# Mutating a nanobody against an LtfC/p132/Gp6 beta-sandwich domain

The starting design was a 126-residue nanobody directed at an LtfC/p132/Gp6 beta-sandwich domain-containing protein.

Target: MASVQNLFDPTVQRALPLSKGGDLRFSVIDDRTDPPTPWPAGTVGIAEIENGEELLVFNGELIEGRLDFVLNNERTDAVPATTTKNKVRWTLRIAFASDPTTEIPVYEGPIYRGPYG

Starting nanobody: EVQLVESGGGLVQPGGSLRLSCAASGRTSSIIAMAWFRQAPGQEREFVAGIVPFSGRTLYADSVRGRFTNSRDNSKNTLYLQMNSLRAEDTAVYYCAANDPNQSGSLRSASMYDYWGQGTLVTVSS

Modelled complex:
């Protein structure tokens, strides 16, 4: 389960691990406290994968205070791993209903694929 | 629950410019992607330009890159398409589209979008 940094922390650099034929499922929680604080109602989370020619967008579903993401393989199987020749990247941003015009970057980084694709 | 109204279509000469508008109303806070599509007579509907309002990221079809600019008025939930250097092959009905938050995928895909406007006709003719 992935965590989100405080609003005042730098964006977390993180590879997005895709596997051919498999969905990627993860949750983003506010774990700055123990126990984690639920995301406020109306919180929006969006993951994007882009390379300048294609832009894939995945909306998080807010369930019981966590943002749940499903990046289905039908959409992601064609996404190559990031290399010096393939500049594909991903980001994850959130916004609160109380200030919806302020997007907060949480994760960004390359696409990683293991040896079996 | 989202309504989209296009405007700004008309007749223009080759090389001319036109600006289309798409006003969104209703539950607009649920929109995560907006796009323009076009359909010429006898052709499949094709992607023209898309934007993610949340991040401001944009994507263009190769046939319009460098000539068309997608932009958004943050205060009015209005999407614009500035079309420059128009050609006869740009003649089409232009549709604005938006998705619900439960749809995910490529901005290029018509299946991404749940809400569609009525369309506005652009004719490029001498």
């Amino acid at each position: 389960m992935a965590s989100v940094q405080n609003l005042f922390d730098p964006t977390v650099q993180r590879a997005l691990p895709l596997s051919k034929g498999g969905d990627l499922r993860f949750s983003v929680i506010d774990d700055r406290t123990d126990p984690p604080t639920p995301w406020p109602a109306g919180t929006v989370g969006i993951a994007e994968i882009e390379n300048g020619e294609e832009l894939l967008v995945f909306n998080g579903e807010l369930i019981e205070g966590r943002l749940d993401f499903v990046l289905n393989n039908e959409r992601t199987d064609a996404v190559p791993a990031t290399t010096t020749k393939n500049k594909v990247r991903w980001t994850l941003r959130i916004a609160f209903a109380s200030d919806p015009t302020t997007e907060i970057p949480v994760y960004e980084g390359p696409i990683y694929r293991g040896p079996y694709g | 629950e989202v309504q989209l109204v296009e405007s700004g279509g008309g007749l223009v000469q080759p090389g001319g410019s036109l600006r289309l508008s798409c006003a969104a109303s209703g539950r607009t806070s649920s929109i995560i992607a907006m796009a323009w599509f076009r359909q010429a007579p006898g052709q499949e509907r094709e992607f023209v330009a898309g934007i993610v309002p949340f991040s401001g990221r944009t994507l263009y079809a190769d046939s319009v890159r460098g000539r068309f600019t997608n932009s958004r008025d943050n205060s009015k939930n209005t999407l614009y398409l500035q079309m420059n250097s128009l050609r006869a092959e740009d003649t089409a009905v232009y549709y604005c589209a938006a998705n619900d938050p439960n749809q995910s995928g490529s901005l290029r895909s018509a299946s991404m979008y749940d809400y569609w406007g009525q369309g506005t006709l652009v004719t490029v003719s001498s």

Numbering is sequential along each chain, not an antibody scheme. All structures and effects on binding were computed rather than measured.

CDR3 ran alongside a target strand, hydrogen bonding backbone to backbone with target L55 and V57. CDR2 covered target I46, E48 and R93, while CDR1 contributed I32. Mutations always refer to the nanobody.

## 1. F54L and S104Q

F54 in CDR2 lay against target I46, R93, I94, A95 and E103. S104 in CDR3 touched target F58 and hydrogen bonded to N59 and R75.

The pair was predicted to be advantageous and became the working design. Leucine retained target I46, R93 and E103. Glutamine traded the N59 bond for bonds to the target backbone at V70 and N72. Its longer reach may have helped, but neither mutation was tested alone.

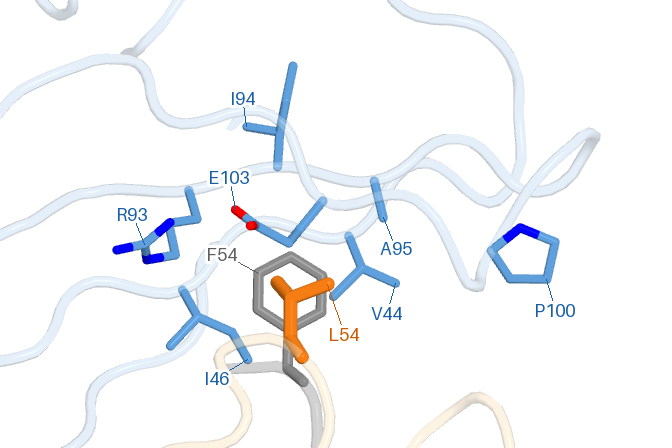
F54L near target I46, R93 and E103, with the old side chain gray, the new one orange and target residues blue. These views use one predicted model apiece and draw its polar contacts as dashes; a bond that most other predictions lack is treated as absent in the text.

## 2. Q104W and S106Y

Q104 hydrogen bonded to target V70, N72 and R75, and neighboring S106 to target E54.

Together these were expected to hurt. Tryptophan kept only a contact with target F58, while tyrosine touched E54 and L56 and bonded to the R75 backbone. The added aromatic surface apparently did not repay the lost hydrogen bonds.

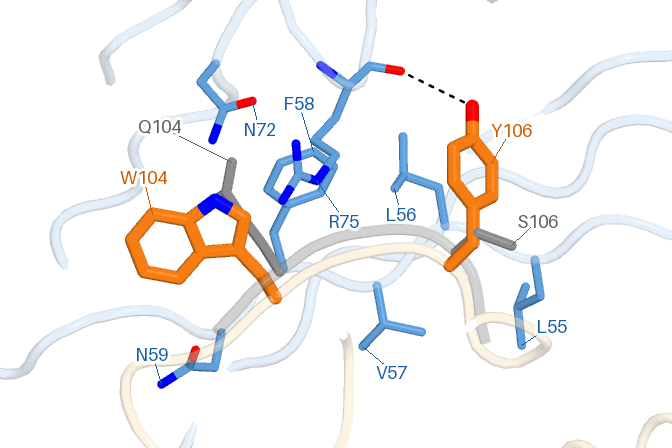
Q104W and S106Y with target L56, F58, N72 and R75.

## 3. G105S

G105 in CDR3 paired its backbone with that of target V57.

Serine was predicted to be severely damaging, leaving no reliable binding arrangement. The strand pairing may leave no room for a side chain, or need a backbone shape that favors glycine.

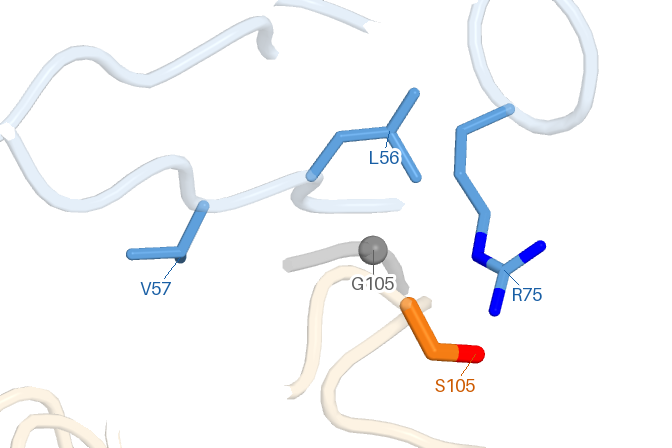
G105S beside target L56, V57 and R75.

## 4. N102L

N102 in CDR3 only grazed target N59.

The swap was predicted to be harmless, but was not kept. Leucine found no lasting partner, suggesting that this position lay outside the interface.

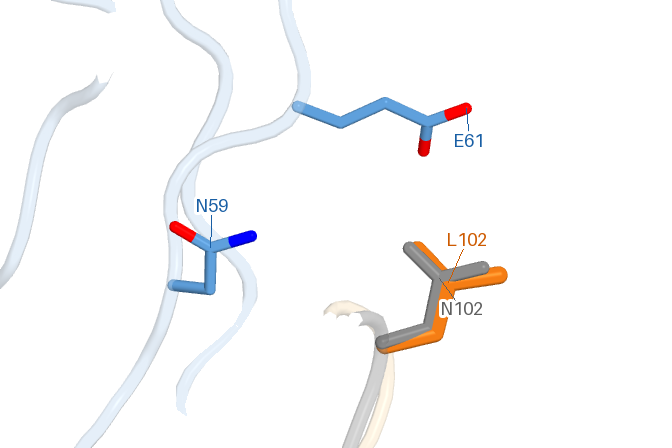
N102L near target N59 and E61.

## 5. L107H

L107 in CDR3 rested on target L55 and shared a backbone hydrogen bond with it.

Histidine was predicted to destabilize the complex sharply, and the nanobody could not be placed with confidence. A polar ring probably suited this greasy surface poorly.

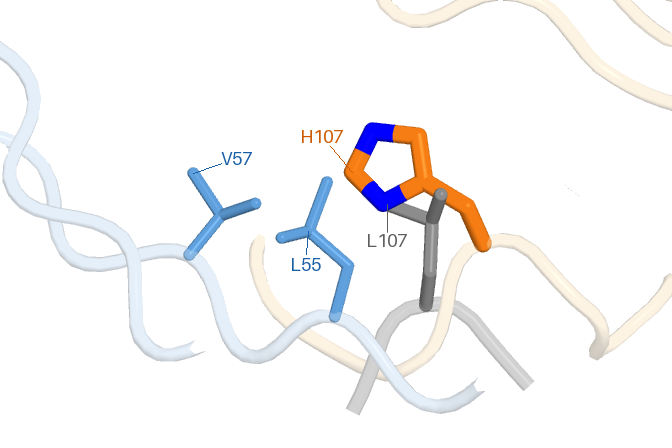
L107H with target L55 and V57.

## 6. S55G and L59W

In CDR2, S55 hydrogen bonded to target E48 and touched R93, while L59 leaned on target L55.

Predicted binding diminished greatly, and no dependable complex emerged. Losing the hydroxyl, adding a bulky indole, or both could have been responsible.

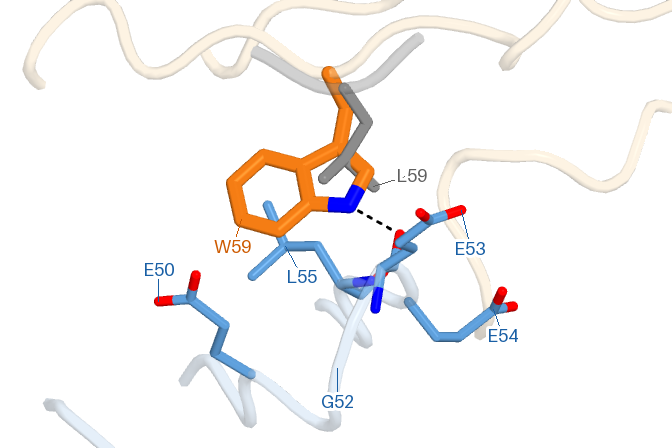
L59W near target E53, E54 and L55.

## 7. I32N and L59P

I32 in CDR1 contacted target I46, V57 and N59, and L59 contacted target L55.

This variant was predicted to be tolerated and was set aside. Asparagine gave up the hydrophobic contacts but hydrogen bonded to target N59, and proline still reached target L55. Both positions seemed fairly forgiving, though the effects could have offset each other.

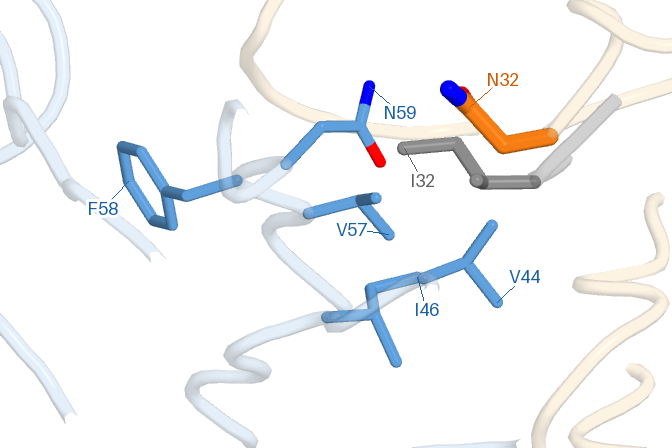
I32N with target I46, V57 and N59.

## 8. S55T

The hydroxyl of S55 bonded to target E48, next to R93.

Threonine left predicted binding essentially unchanged, so serine stayed. The hydrogen bond survived and contact with target E48 grew, while nanobody L54 lost touch with target R93. Keeping a short hydroxyl side chain probably explained the tolerance.

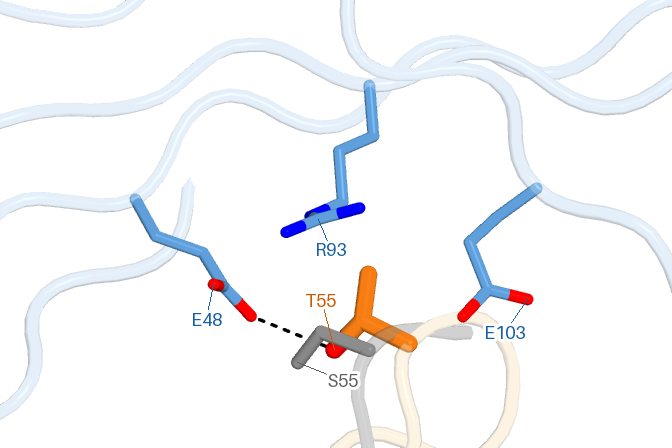
S55T beside target E48, R93 and E103.

## 9. Q104S and R108Q

Q104 bonded to target V70, N72 and R75. R108 in CDR3 formed a salt bridge and a backbone hydrogen bond with target E53.

The combination was predicted to be harmful. Serine touched only target F58, and Q108 merely brushed E53 and E54. Shorter reach at 104 and lost charge beside an acidic loop were both plausible causes.

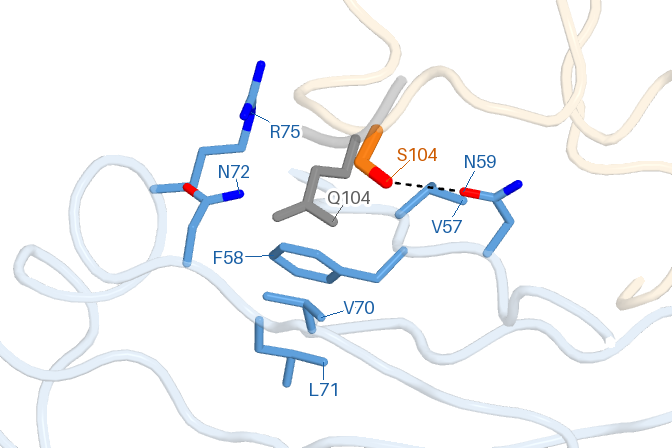
Q104S with target F58, V70, N72 and R75.

## 10. S55T and L107F

S55 engaged target E48 and R93, while L107 sat on target L55.

These were expected to hurt badly, and the model gave no trustworthy placement. Since S55T alone had been tolerated, phenylalanine was the likelier cause. Hydrophobicity at 107 was apparently not enough when it came as a large ring.

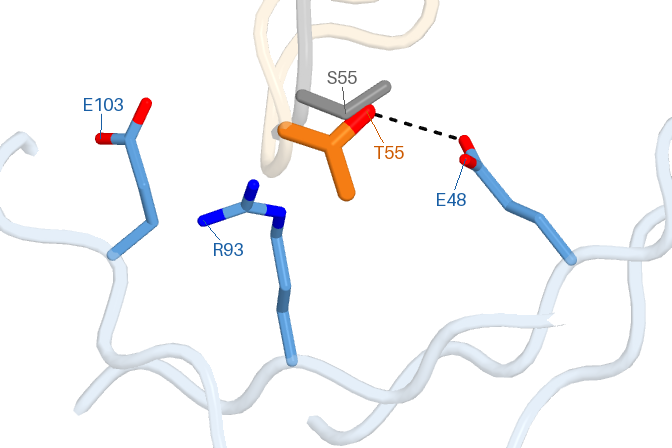
S55T near target E48, R93 and E103.

## 11. L107I

L107 met target L55 through both backbone and side chain.

Isoleucine was predicted to boost binding and joined the working design. It kept both interactions and also reached target V57, while nanobody L59 gained contact with target E54. The V57 contact had also appeared in neutral variants, so isoleucine's preference for strand conformations may have mattered too.

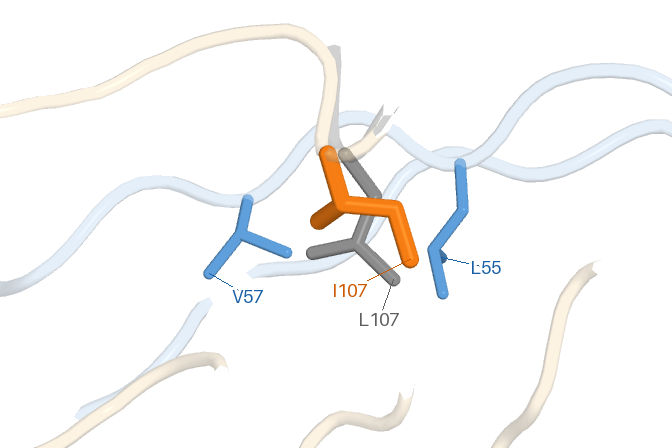
L107I against target L55 and V57.

## 12. L54H

L54 nestled against target I46, R93 and E103.

The prediction for histidine was damaging. It picked up target V44 but lost R93. A polar ring was probably a poorer partner than leucine for isoleucine and the hydrocarbon stem of arginine.

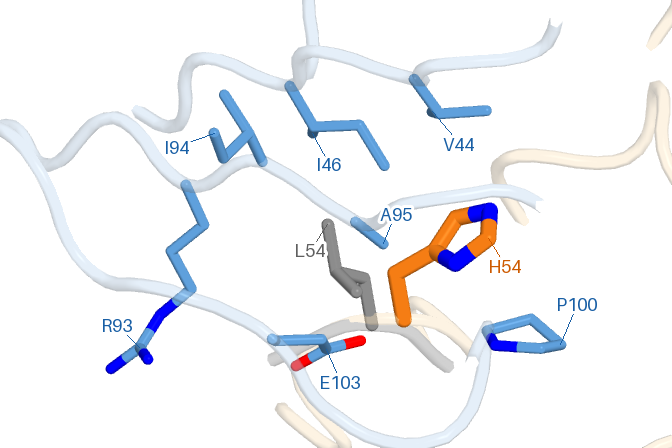
L54H among target V44, I46, R93 and E103.

## 13. P101G

P101 in CDR3 made a backbone hydrogen bond to target N59.

Glycine was predicted to stabilize the complex and was carried forward. The contacts did not explain this: G101 hardly met N59, and nanobody R57 came near the like-charged target R89. Perhaps removing proline let the loop settle more comfortably.

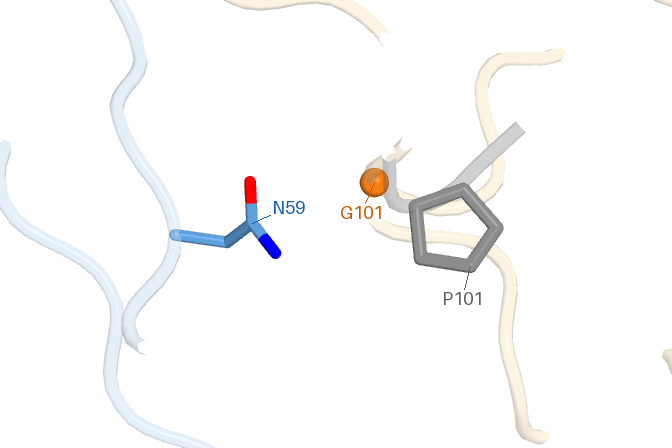
P101G next to target N59.

## 14. R57T

R57 in CDR2 formed a salt bridge with target E48 and touched E50 and L55, but lay near the positive R89 and R93.

The mutation was predicted to be harmless and was not adopted. Threonine hydrogen bonded to target E48 and still touched L55. Relief from repulsion may have balanced the lost salt bridge.

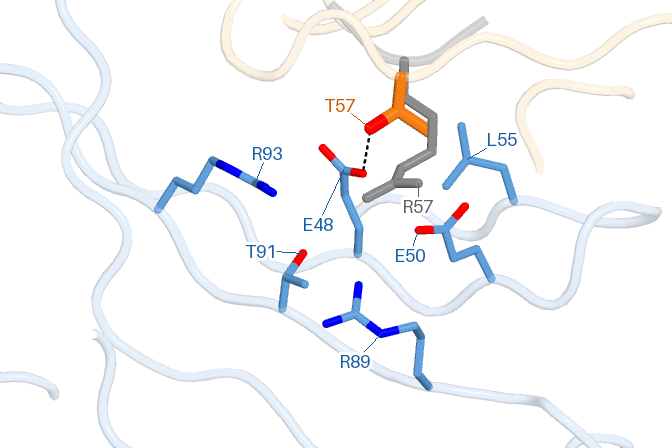
R57T with target E48, E50, L55, R89 and R93.

## 15. N102S

N102 had no persistent target contact in the working design.

Serine was expected neither to help nor to hurt, and asparagine remained. Like leucine earlier, it engaged nothing, again suggesting a peripheral position.

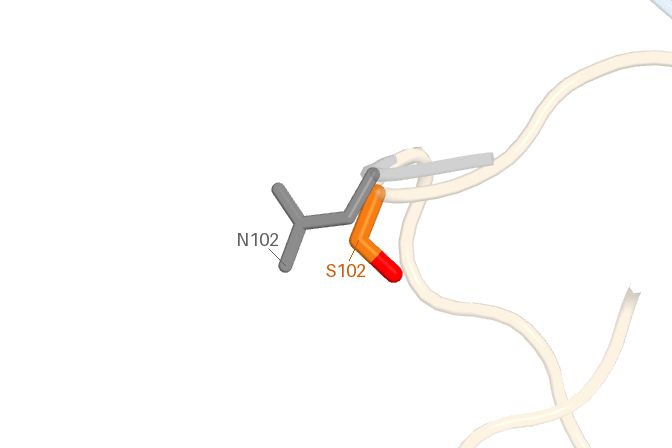
N102S, with no target residue close enough to draw.

## 16. S55N

S55 still bonded to target E48 and touched R93.

A large drop in binding was predicted. Yet asparagine kept both contacts and added target E103, so the contacts offered little explanation. Nanobody V52 lost target L55, hinting that the longer side chain displaced CDR2, although the tolerated R57T had lost that contact too.

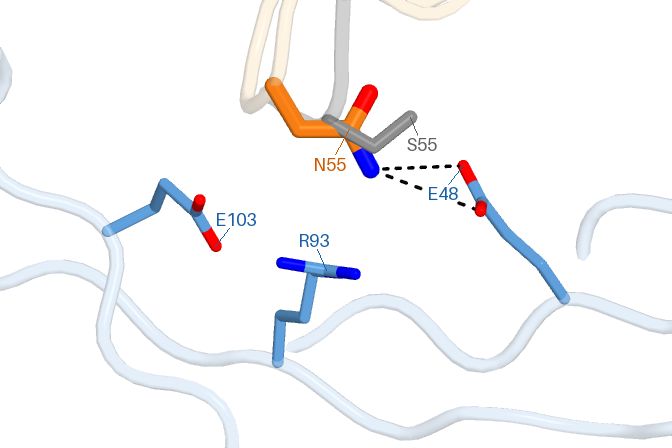
S55N beside target E48, R93 and E103.

## 17. R57T and Q103E

R57 paired with target E48 near R89 and R93, while Q103 in CDR3 only skimmed target N59.

The pair was predicted to be tolerated and was not kept. Threonine again bonded to target E48, and the new glutamate formed a salt bridge with target R75. That bridge brought no evident gain, perhaps because exposed charges already interact well with water.

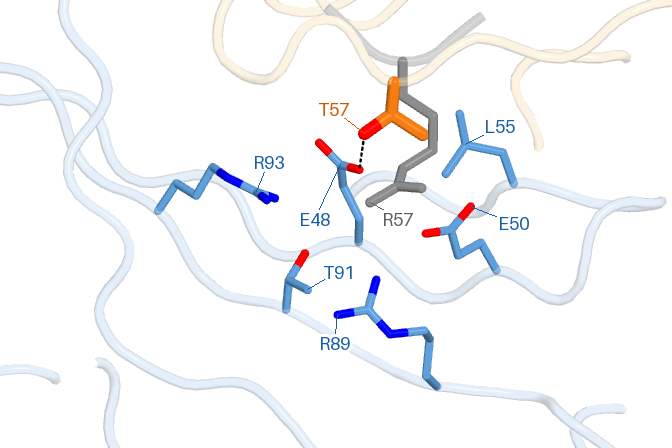
R57T near target E48, L55, R89 and R93.

## The final design and what the target wants

The best design carried F54L, P101G, S104Q and L107I. It had a confidently modelled interface and was predicted to bind far better than the start.

Final nanobody: EVQLVESGGGLVQPGGSLRLSCAASGRTSSIIAMAWFRQAPGQEREFVAGIVPLSGRTLYADSVRGRFTNSRDNSKNTLYLQMNSLRAEDTAVYYCAANDGNQQGSIRSASMYDYWGQGTLVTVSS

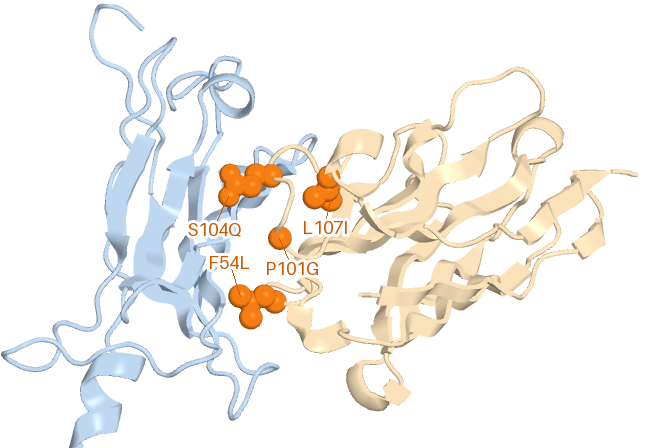
The final complex, with the target pale blue, the nanobody pale orange and the changed side chains as orange spheres.

The predictions favored preserving the CDR3 pairing with target L55 and V57, using glycine at 105 and an aliphatic residue, preferably isoleucine, at 107. Glycine beat proline at 101. The better designs had glutamine at 104, which finally bonded to target N59 and R75, with S106 and R108 facing the acidic target E53 and E54, though these three were never varied alone.

In CDR2, the predictions favored a hydrophobic residue at 54 over target I46 and R93, and serine or threonine at 55 for target E48. Nanobody positions 57 and 102 accepted substitutions, as did 32, 59 and 103 within pairs. The clearest things to avoid were rings at 107, even a small side chain at 105, asparagine at 55 and histidine at 54.